# Mutating a minibinder against a Poribacteria nucleotidyltransferase domain

This site posed a mixed chemical problem. Aromatic and aliphatic side chains, which favor burial, lay close to carboxylates and arginines, which need water or a polar partner. A binder had to cover the first group without stranding the second. The target was a nucleotidyltransferase domain-containing protein from a Poribacteria bacterium, possibly a single domain of it, and the binder was an 81-residue miniprotein.

Target sequence: MDDWKRGQMMKQKKSMPEYLKQRLIDALIGKHLQRVIVFGSYARGDYDQYSDLDIIIVCNTKLPFVERFREFHQLFELLVYTPQEFEGMVERENPFIMQALEYGIDILT

Starting binder: SMAFTAADIIRILVKERDEISAKELLEFFKEVGDEKGIPLSFSSNSKARLYFKGLYNIVQEQENDEELKKEAEKVYEKLFA

Predicted starting complex, target first:
């Protein structure tokens, strides 16, 4: 395996940057959230400088789905589900949710 | 005065599905958002596509209109096949 290909493989297996995890935690302080799940390239470790930070938030809310992300505008564009919605999708093995959870990282421990 | 819902957006998208093949989801959401006064402007087509997946899945989980859900699935497959 040449050095270029070895370098590429190592880049694709890197951890989520700790400063981004901390920035998300800081931005969410004081909010009543059940889960904050990072998924996609940052969770898999194959991100680059152009990759989107993909986030699912699970929280209690009475807002319609289309209004929910408005309360998180200082964060990236994200998806917000209620616990009932999220748990239901997991129970029924919704393909999108199951794919997100395969390598997903819940940063709330 | 009734809230504009995820199902309402999906109904519009299903109705316009032939035009969606020629138009990016980002443009579709911006137009709907501007018309209805809701925040559907996204920074990229990739984020618009992710939001559509979220929206689609809520409709599949919560709506009782089986014809809408079937038509929405056809659009989903066309966009993500």
């Amino acid at each position: 395996m040449d050095d270029w290909k070895r370098g590429q493989m190592m880049k694709q297996k890197k951890s989520m940057p700790e400063y981004l995890k901390q920035r998300l935690i800081d931005a969410l302080i004081g909010k009543h959230l059940q889960r904050v799940i990072v998924f996609g390239s940052y969770a898999r470790g194959d991100y680059d400088q152009y990759s989107d930070l993909d986030i699912i938030i699970v929280c209690n809310t009475k807002l319609p789905f289309v209004e929910r992300f408005r309360e998180f505008h200082q964060l990236f564009e994200l998806l917000v589900y209620t616990p009932q919605e999220f748990e239901g999708m997991v129970e029924r093995e919704n393909p999108f949710i199951m794919q997100a959870l395969e390598y997903g990282i819940d940063i709330l421990t | 005065s009734m809230a504009f819902t995820a199902a309402d957006i999906i109904r519009i998208l299903v109705k316009e599905r032939d035009e969606i093949s020629a138009k990016e989801l980002l443009e579709f959401f911006k137009e709907v958002g501007d018309e209805k006064g809701i925040p559907l402007s996204f920074s990229s087509n990739s984020k618009a596509r992710l939001y559509f997946k979220g929206l689609y899945n809520i409709v599949q989980e919560q709506e009782n209109d089986e014809e809408l859900k079937k038509e929405a699935e056809k659009v989903y497959e066309k966009l993500f096949a």

Every structure and outcome here came from computational prediction, and none was measured at the bench.

At the start, the binder's third helix lay across target residues F39, F65, L79, Y81 and F96. Binder K47 reached an acidic cluster of target D52, D54 and E77, while the binder's first helix and a loop met target V66, F69 and R70. Each candidate was built from, and compared with, the best design so far, called the reference. All mutations are in the binder.

## Candidate 1: N57->F

N57->F was predicted to boost binding. The asparagine, in helix 3, had hydrogen-bonded to target N94. Phenylalanine gave up that bond and rested against target N94, P95 and F96. Proline and phenylalanine rings make good partners for an aromatic side chain, so the added nonpolar contact probably outweighed the lost bond. This candidate became the reference.

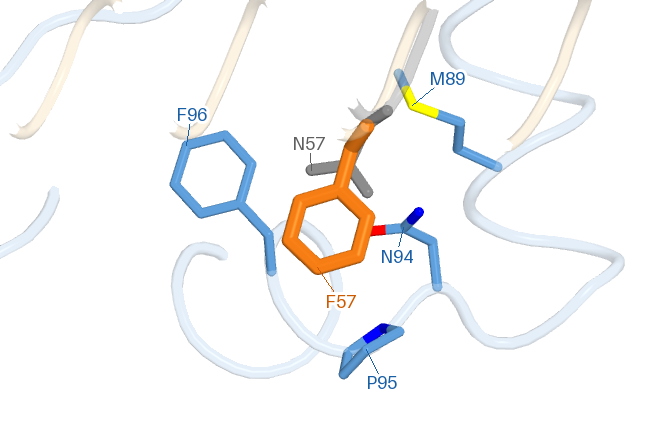
N57->F near target N94, P95 and F96, with the old side chain in gray, the new one in orange and target residues in blue. Here and below, any dashes link polar atoms that lie close in one sampled model; the description keeps to bonds found in a majority of the models.

## Candidate 2: G54->A

With G54->A, the binder was far less likely to bind, by the model. The glycine in helix 3 had only grazed target F65, L79, Y81 and F96. A methyl group might have filled that space or crowded it, but no reliable binding geometry emerged to show what happened. Glycine stayed.

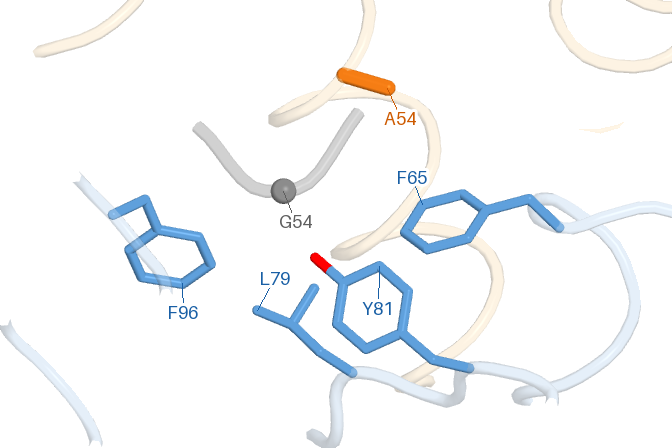
G54->A, overlaid on the reference pose, beside target F65, L79, Y81 and F96.

## Candidate 3: L55->A/Q62->R

L55->A/Q62->R was predicted to diminish binding sharply. Both positions lay in helix 3. Alanine still touched target F65, as leucine had, and arginine turned a hydrogen bond with target E85 into a salt bridge. Elsewhere, new contacts formed with target V66 and Y81, while others with target R70, D54 and E85 disappeared. Reduced coverage of F65 may have mattered, but the two mutations could not be separated, and both were dropped.

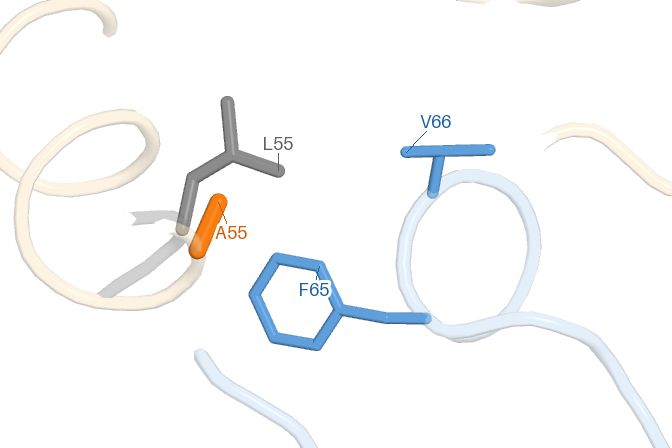
L55->A beside target F65 and V66.

## Candidate 4: K47->R/K53->M

The model rated K47->R/K53->M much less likely to bind. In helix 3, K47 had formed a salt bridge with target D54 and hydrogen bonds to the backbone of target L53 and E77, while binder K53 lay against target F96. Arginine kept the charge and methionine suited an aromatic neighbor in principle, yet the candidate had no dependable pose. The cause remained unclear, and both lysines were retained.

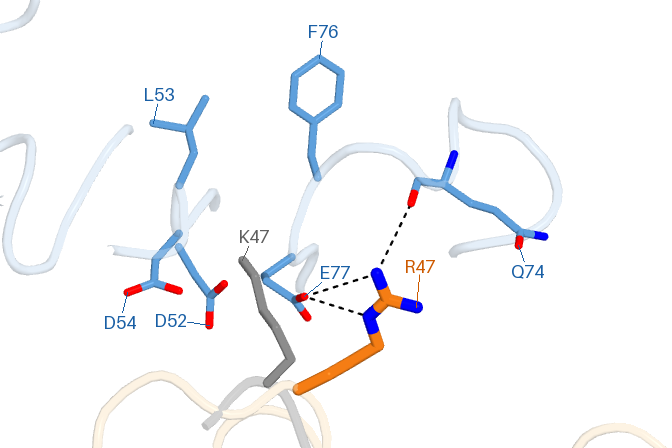
K47->R among target D52, L53, D54 and E77.

## Candidate 5: K47->E/L50->A

A large drop in predicted binding followed K47->E/L50->A, and the binder could not be placed with confidence. Glutamate reversed the charge facing the target's acidic cluster. Alanine removed most of a helix 3 leucine that had contacted target F39, D54, L79 and F96. Repulsion and lost packing were both possible causes. The reference was unchanged.

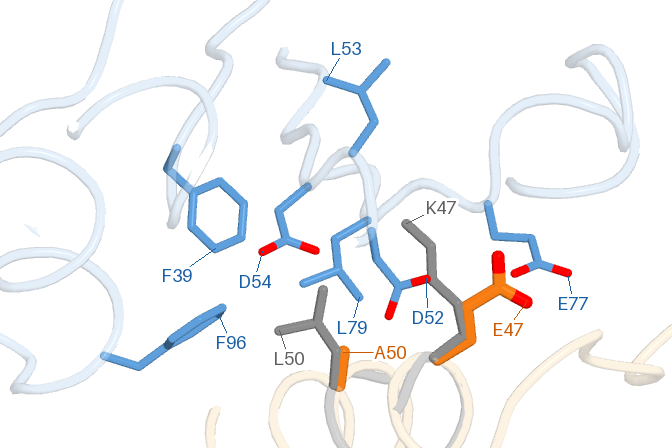
K47->E/L50->A, overlaid on the reference pose, near target F39, D52, D54, E77, L79 and F96.

## Candidate 6: G54->A/E61->K

G54->A/E61->K left the binder far less likely to bind, by the model, again without a settled pose. Late in helix 3, E61 had touched target M89, paired with target R92 and hydrogen-bonded to target N94. Lysine would put a positive charge near that arginine, but G54->A had already fared poorly alone, so the charge reversal could not be singled out. Neither mutation was kept.

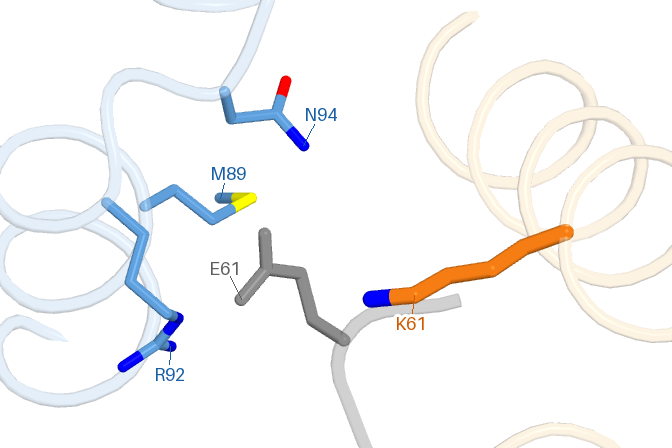
E61->K, overlaid on the reference pose, near target M89, R92 and N94.

## Candidate 7: G54->A/E61->D

G54->A/E61->D was predicted to boost binding. Where glycine had made only glancing contact, alanine now packed against target L79 and F96. Aspartate kept the salt bridge to target R92, although the contacts from this position to target M89 and N94 went. Binder F57 gained a backbone hydrogen bond to target N94, and some packing on target V66, E77 and L79 was lost elsewhere.

Alanine had fared poorly beside either glutamate or lysine at position 61, so its effect depended on context. Perhaps the shorter acid let the helix settle with room for the methyl group. E61->D was not tested with glycine at position 54. The pair entered the reference together.

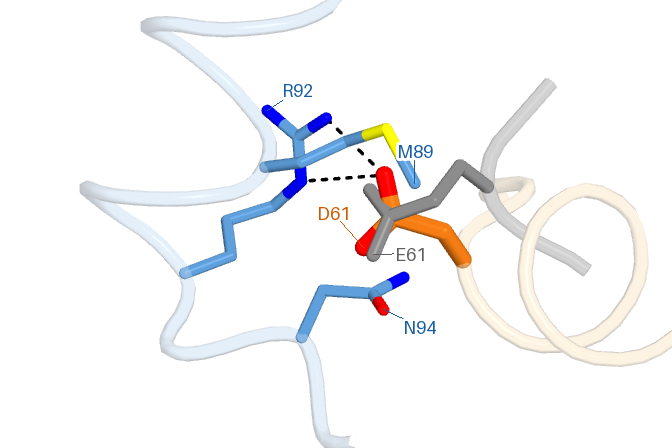
E61->D beside target M89, R92 and N94.

## Candidate 8: I9->L/Y51->F

Predicted binding fell steeply with I9->L/Y51->F, and no trustworthy pose remained. I9, in helix 1, had brushed target V66, and Y51, in helix 3, had rested on target F65 and L79. Moving a branch point and removing a hydroxyl were conservative changes, and the old contacts did not explain the result. Both were discarded.

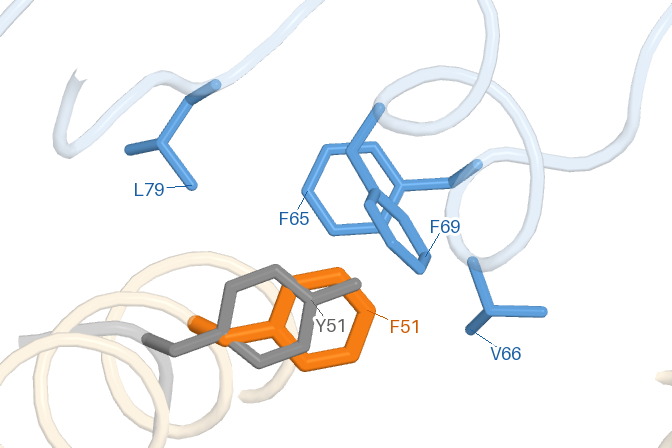
Y51->F near target F65, V66, F69 and L79.

## Candidate 9: N64->D

By the model, N64->D made binding much less likely. This binder loop position had no persistent contact with the target as either asparagine or aspartate, so the interface offered no explanation. Asparagine was kept.

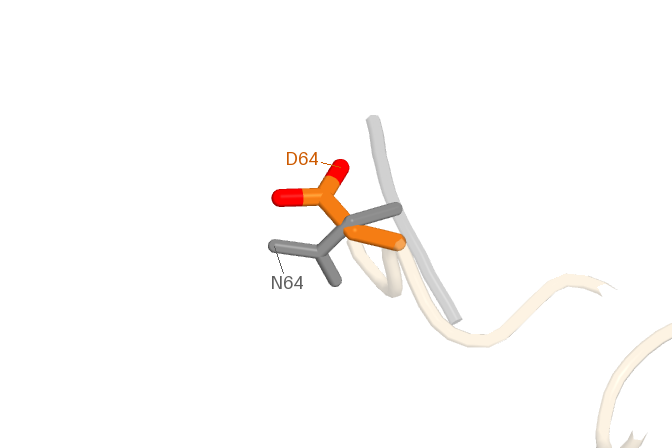
N64->D, with no target residue close enough to be drawn.

## Candidate 10: R17->E

R17->E was predicted to diminish binding greatly. The arginine sat in a binder loop without lasting target contact, and the mutant could not be positioned reliably. The charge reversal might have disturbed the binder's own fold or its overall electrostatics, but the contacts gave no evidence either way. Arginine remained.

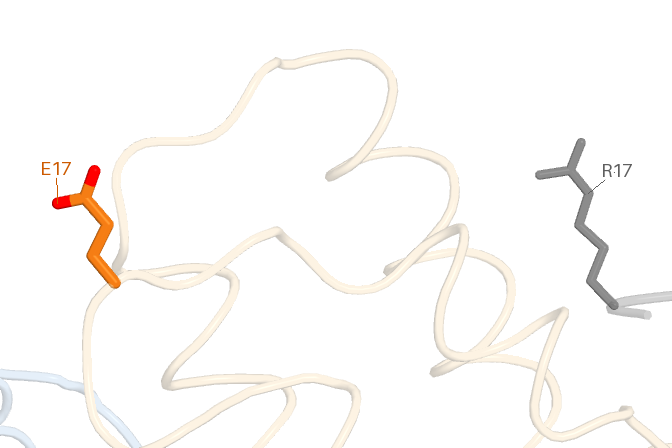
R17->E, overlaid on the reference pose, with no target residue near enough to show.

## Candidate 11: N45->L/I58->Y

The N45->L/I58->Y candidate was more likely to bind, by the model. Both positions were in helix 3, but residue 45 made no steady target contact before or after. In the reference, I58 had only skimmed target M89. Tyrosine packed against target F65, Y81 and E85 and hydrogen-bonded to E85, a natural fit for an aromatic patch with an acidic edge.

Binder I9 regained contact with target V66, and hydrogen bonds formed from binder S44 to target D52 and from binder K53 to target Q99. Some packing on target R70 and R92 was lost. Tyrosine was the more visible contributor, though leucine could have helped by stabilizing the helix. Both were carried forward.

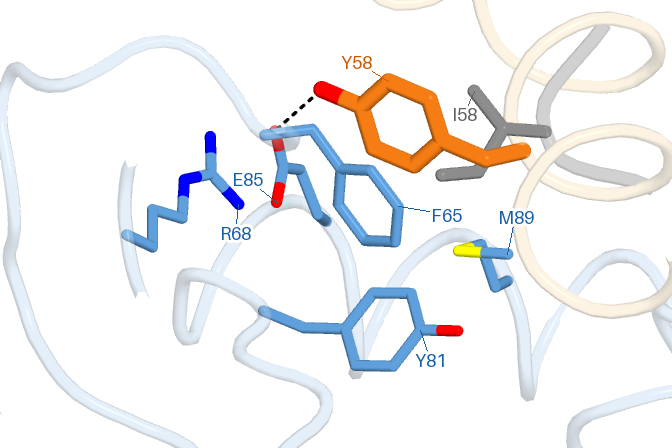
I58->Y among target F65, Y81, E85 and M89.

## Candidate 12: S43->A

S43->A left predicted binding essentially unchanged. The loop serine had hydrogen-bonded to target E77 through both its side chain and its backbone, whereas alanine hardly reached that residue. These bonds apparently added little, perhaps because water could replace them. The reference kept serine.

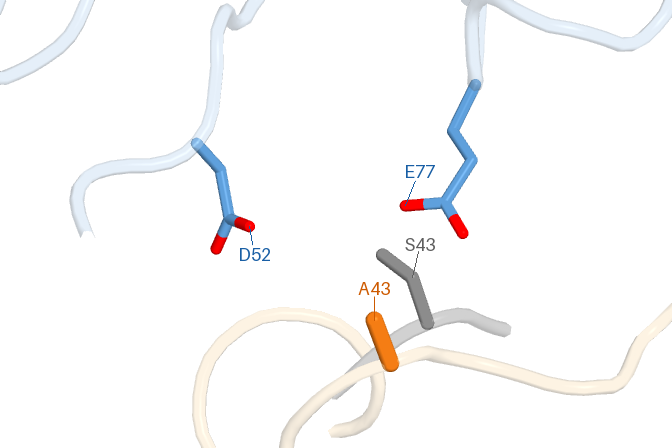
S43->A near target D52 and E77.

## Candidate 13: A54->V

With A54->V, the binder was about as likely to bind as the reference, by the model. Valine kept alanine's contacts with target L79 and F96 and added target F65. Binder K47 gained a salt bridge to target E77, but binder S43 and S44 lost their hydrogen bonds to the acidic cluster. The extra bulk seemed to be tolerated without net benefit, and alanine stayed.

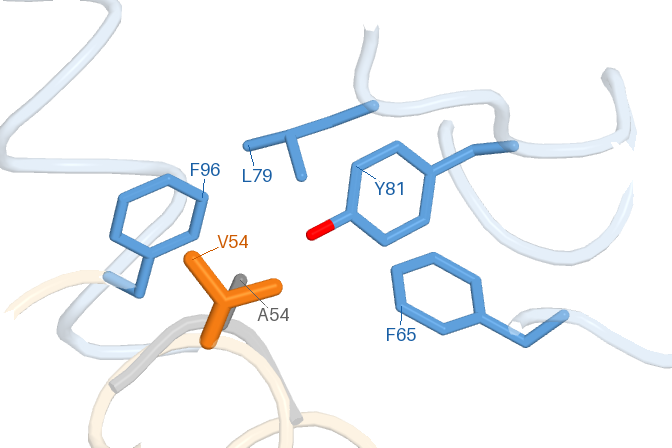
A54->V beside target F65, L79, Y81 and F96.

## Candidate 14: S44->P/D61->P

S44->P/D61->P was predicted to diminish binding severely. In the loop, P44 merely touched target D52, to which serine had hydrogen-bonded. In helix 3, P61 lost the salt bridge with target R92 and the packing on target M89, keeping only a faint contact with target N94. Hydrogen bonds to target E77 and Q99 also went. Proline lacks a backbone NH and may have distorted the helix, although neither mutation was tested alone. Both were set aside.

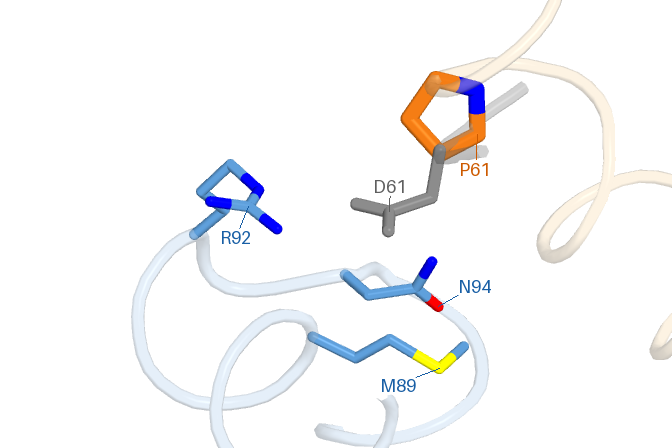
D61->P near target M89, R92 and N94.

## Candidate 15: I9->T/I38->V

The model saw little difference in binding with I9->T/I38->V. Both isoleucines, in helix 1 and a loop respectively, had packed against target V66. Threonine scarcely touched it, and valine shifted to target E67, while binder P39 picked up target E67 and R70. This edge of the interface appeared able to trade one contact for another. The isoleucines were retained.

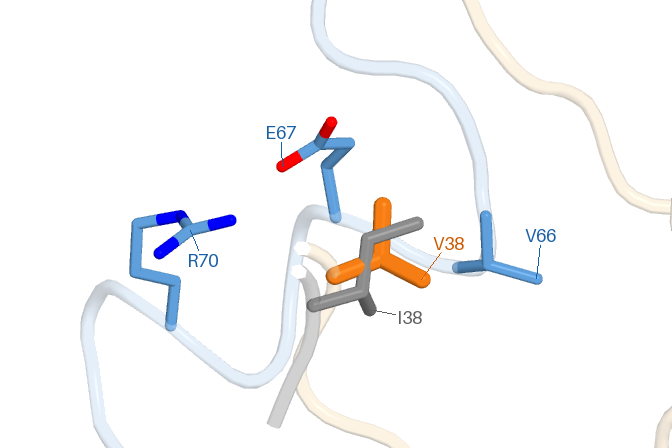
I38->V near target V66, E67 and R70.

## Candidate 16: K47->E

K47->E was predicted neither to boost nor to diminish binding appreciably. The salt bridge to target D54 and the hydrogen bond to the target L53 backbone vanished, as did the hydrogen bonds from binder S43 and S44. Glutamate sat close to the like charges of target D52 and E77, and the contacts did not explain why this was tolerated. The result cast suspicion on L50->A in candidate 5, although that candidate came from an earlier reference. Lysine stayed.

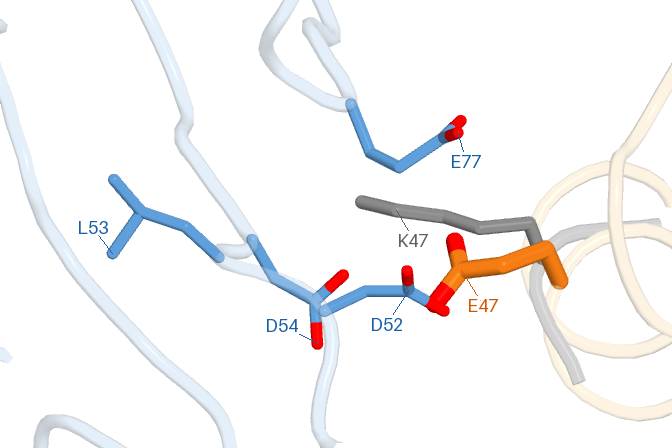
K47->E among target D52, L53, D54 and E77.

## Candidate 17: Y58->M

Y58->M made the binder less likely to bind, by the model. Methionine still packed against target F65 and Y81 but lost both the packing and the hydrogen bond with target E85. Binder D61 also left target M89, and new contacts with target P64 and E77 evidently did not compensate. This single mutation supported a contribution from the tyrosine itself, probably through its ring and hydroxyl. Y58 was kept.

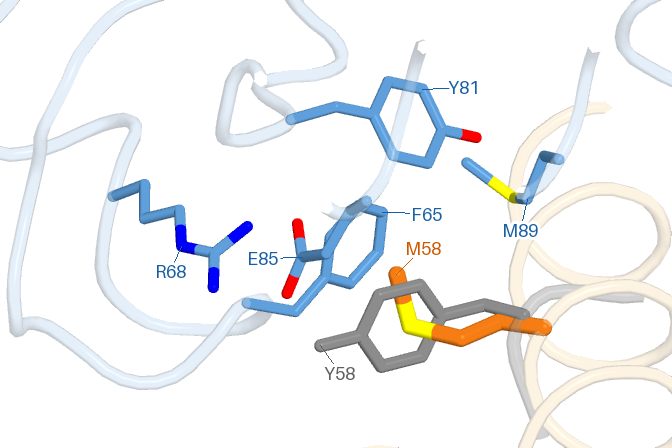
Y58->M beside target F65, Y81, E85 and M89.

## The final design and the target's preferences

The best design was candidate 11, which carried N45->L/G54->A/N57->F/I58->Y/E61->D. By the model, it was far more likely to bind than the starting design, and its interface was predicted with confidence.

Final binder: SMAFTAADIIRILVKERDEISAKELLEFFKEVGDEKGIPLSFSSLSKARLYFKALYFYVQDQENDEELKKEAEKVYEKLFA

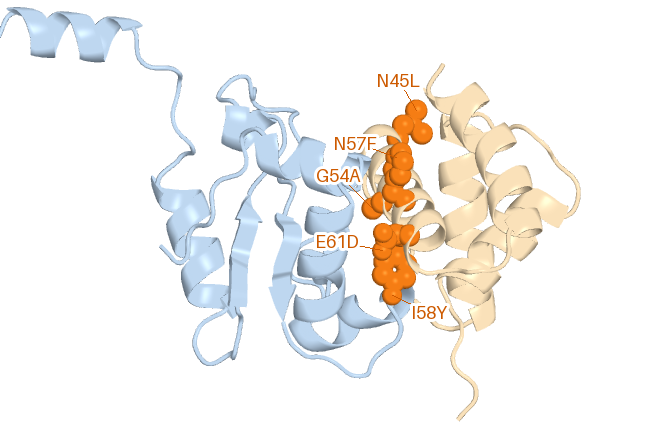
The whole final complex, with the target in pale blue, the binder in pale orange and side chains that differ from the start as orange spheres.

The predictions favored a helix that covered the target's nonpolar patch. The clearest preferences were phenylalanine at binder position 57, against target P95 and F96, and tyrosine at 58, reaching from target F65 and Y81 to E85. Alanine or valine at 54 fitted against target L79 and F96 when accompanied by aspartate at 61, which paired with target R92. Binder L50, Y51, K53 and L55 completed this face. They were mutated only in pairs with other positions, always with large predicted losses, so keeping them was the cautious choice.

The edges were more forgiving. Polar bonds from binder positions 43 and 47 to the target's acidic cluster appeared dispensable in the final design, and smaller side chains at 9 and 38 were tolerated near target V66. The predictions disfavored alanine at 54 without aspartate at 61, methionine at 58, the prolines at 44 and 61 together, and arginine at 47 combined with methionine at 53. They also disfavored new acids at binder positions 17 and 64, even though neither position had shown steady contact with the target.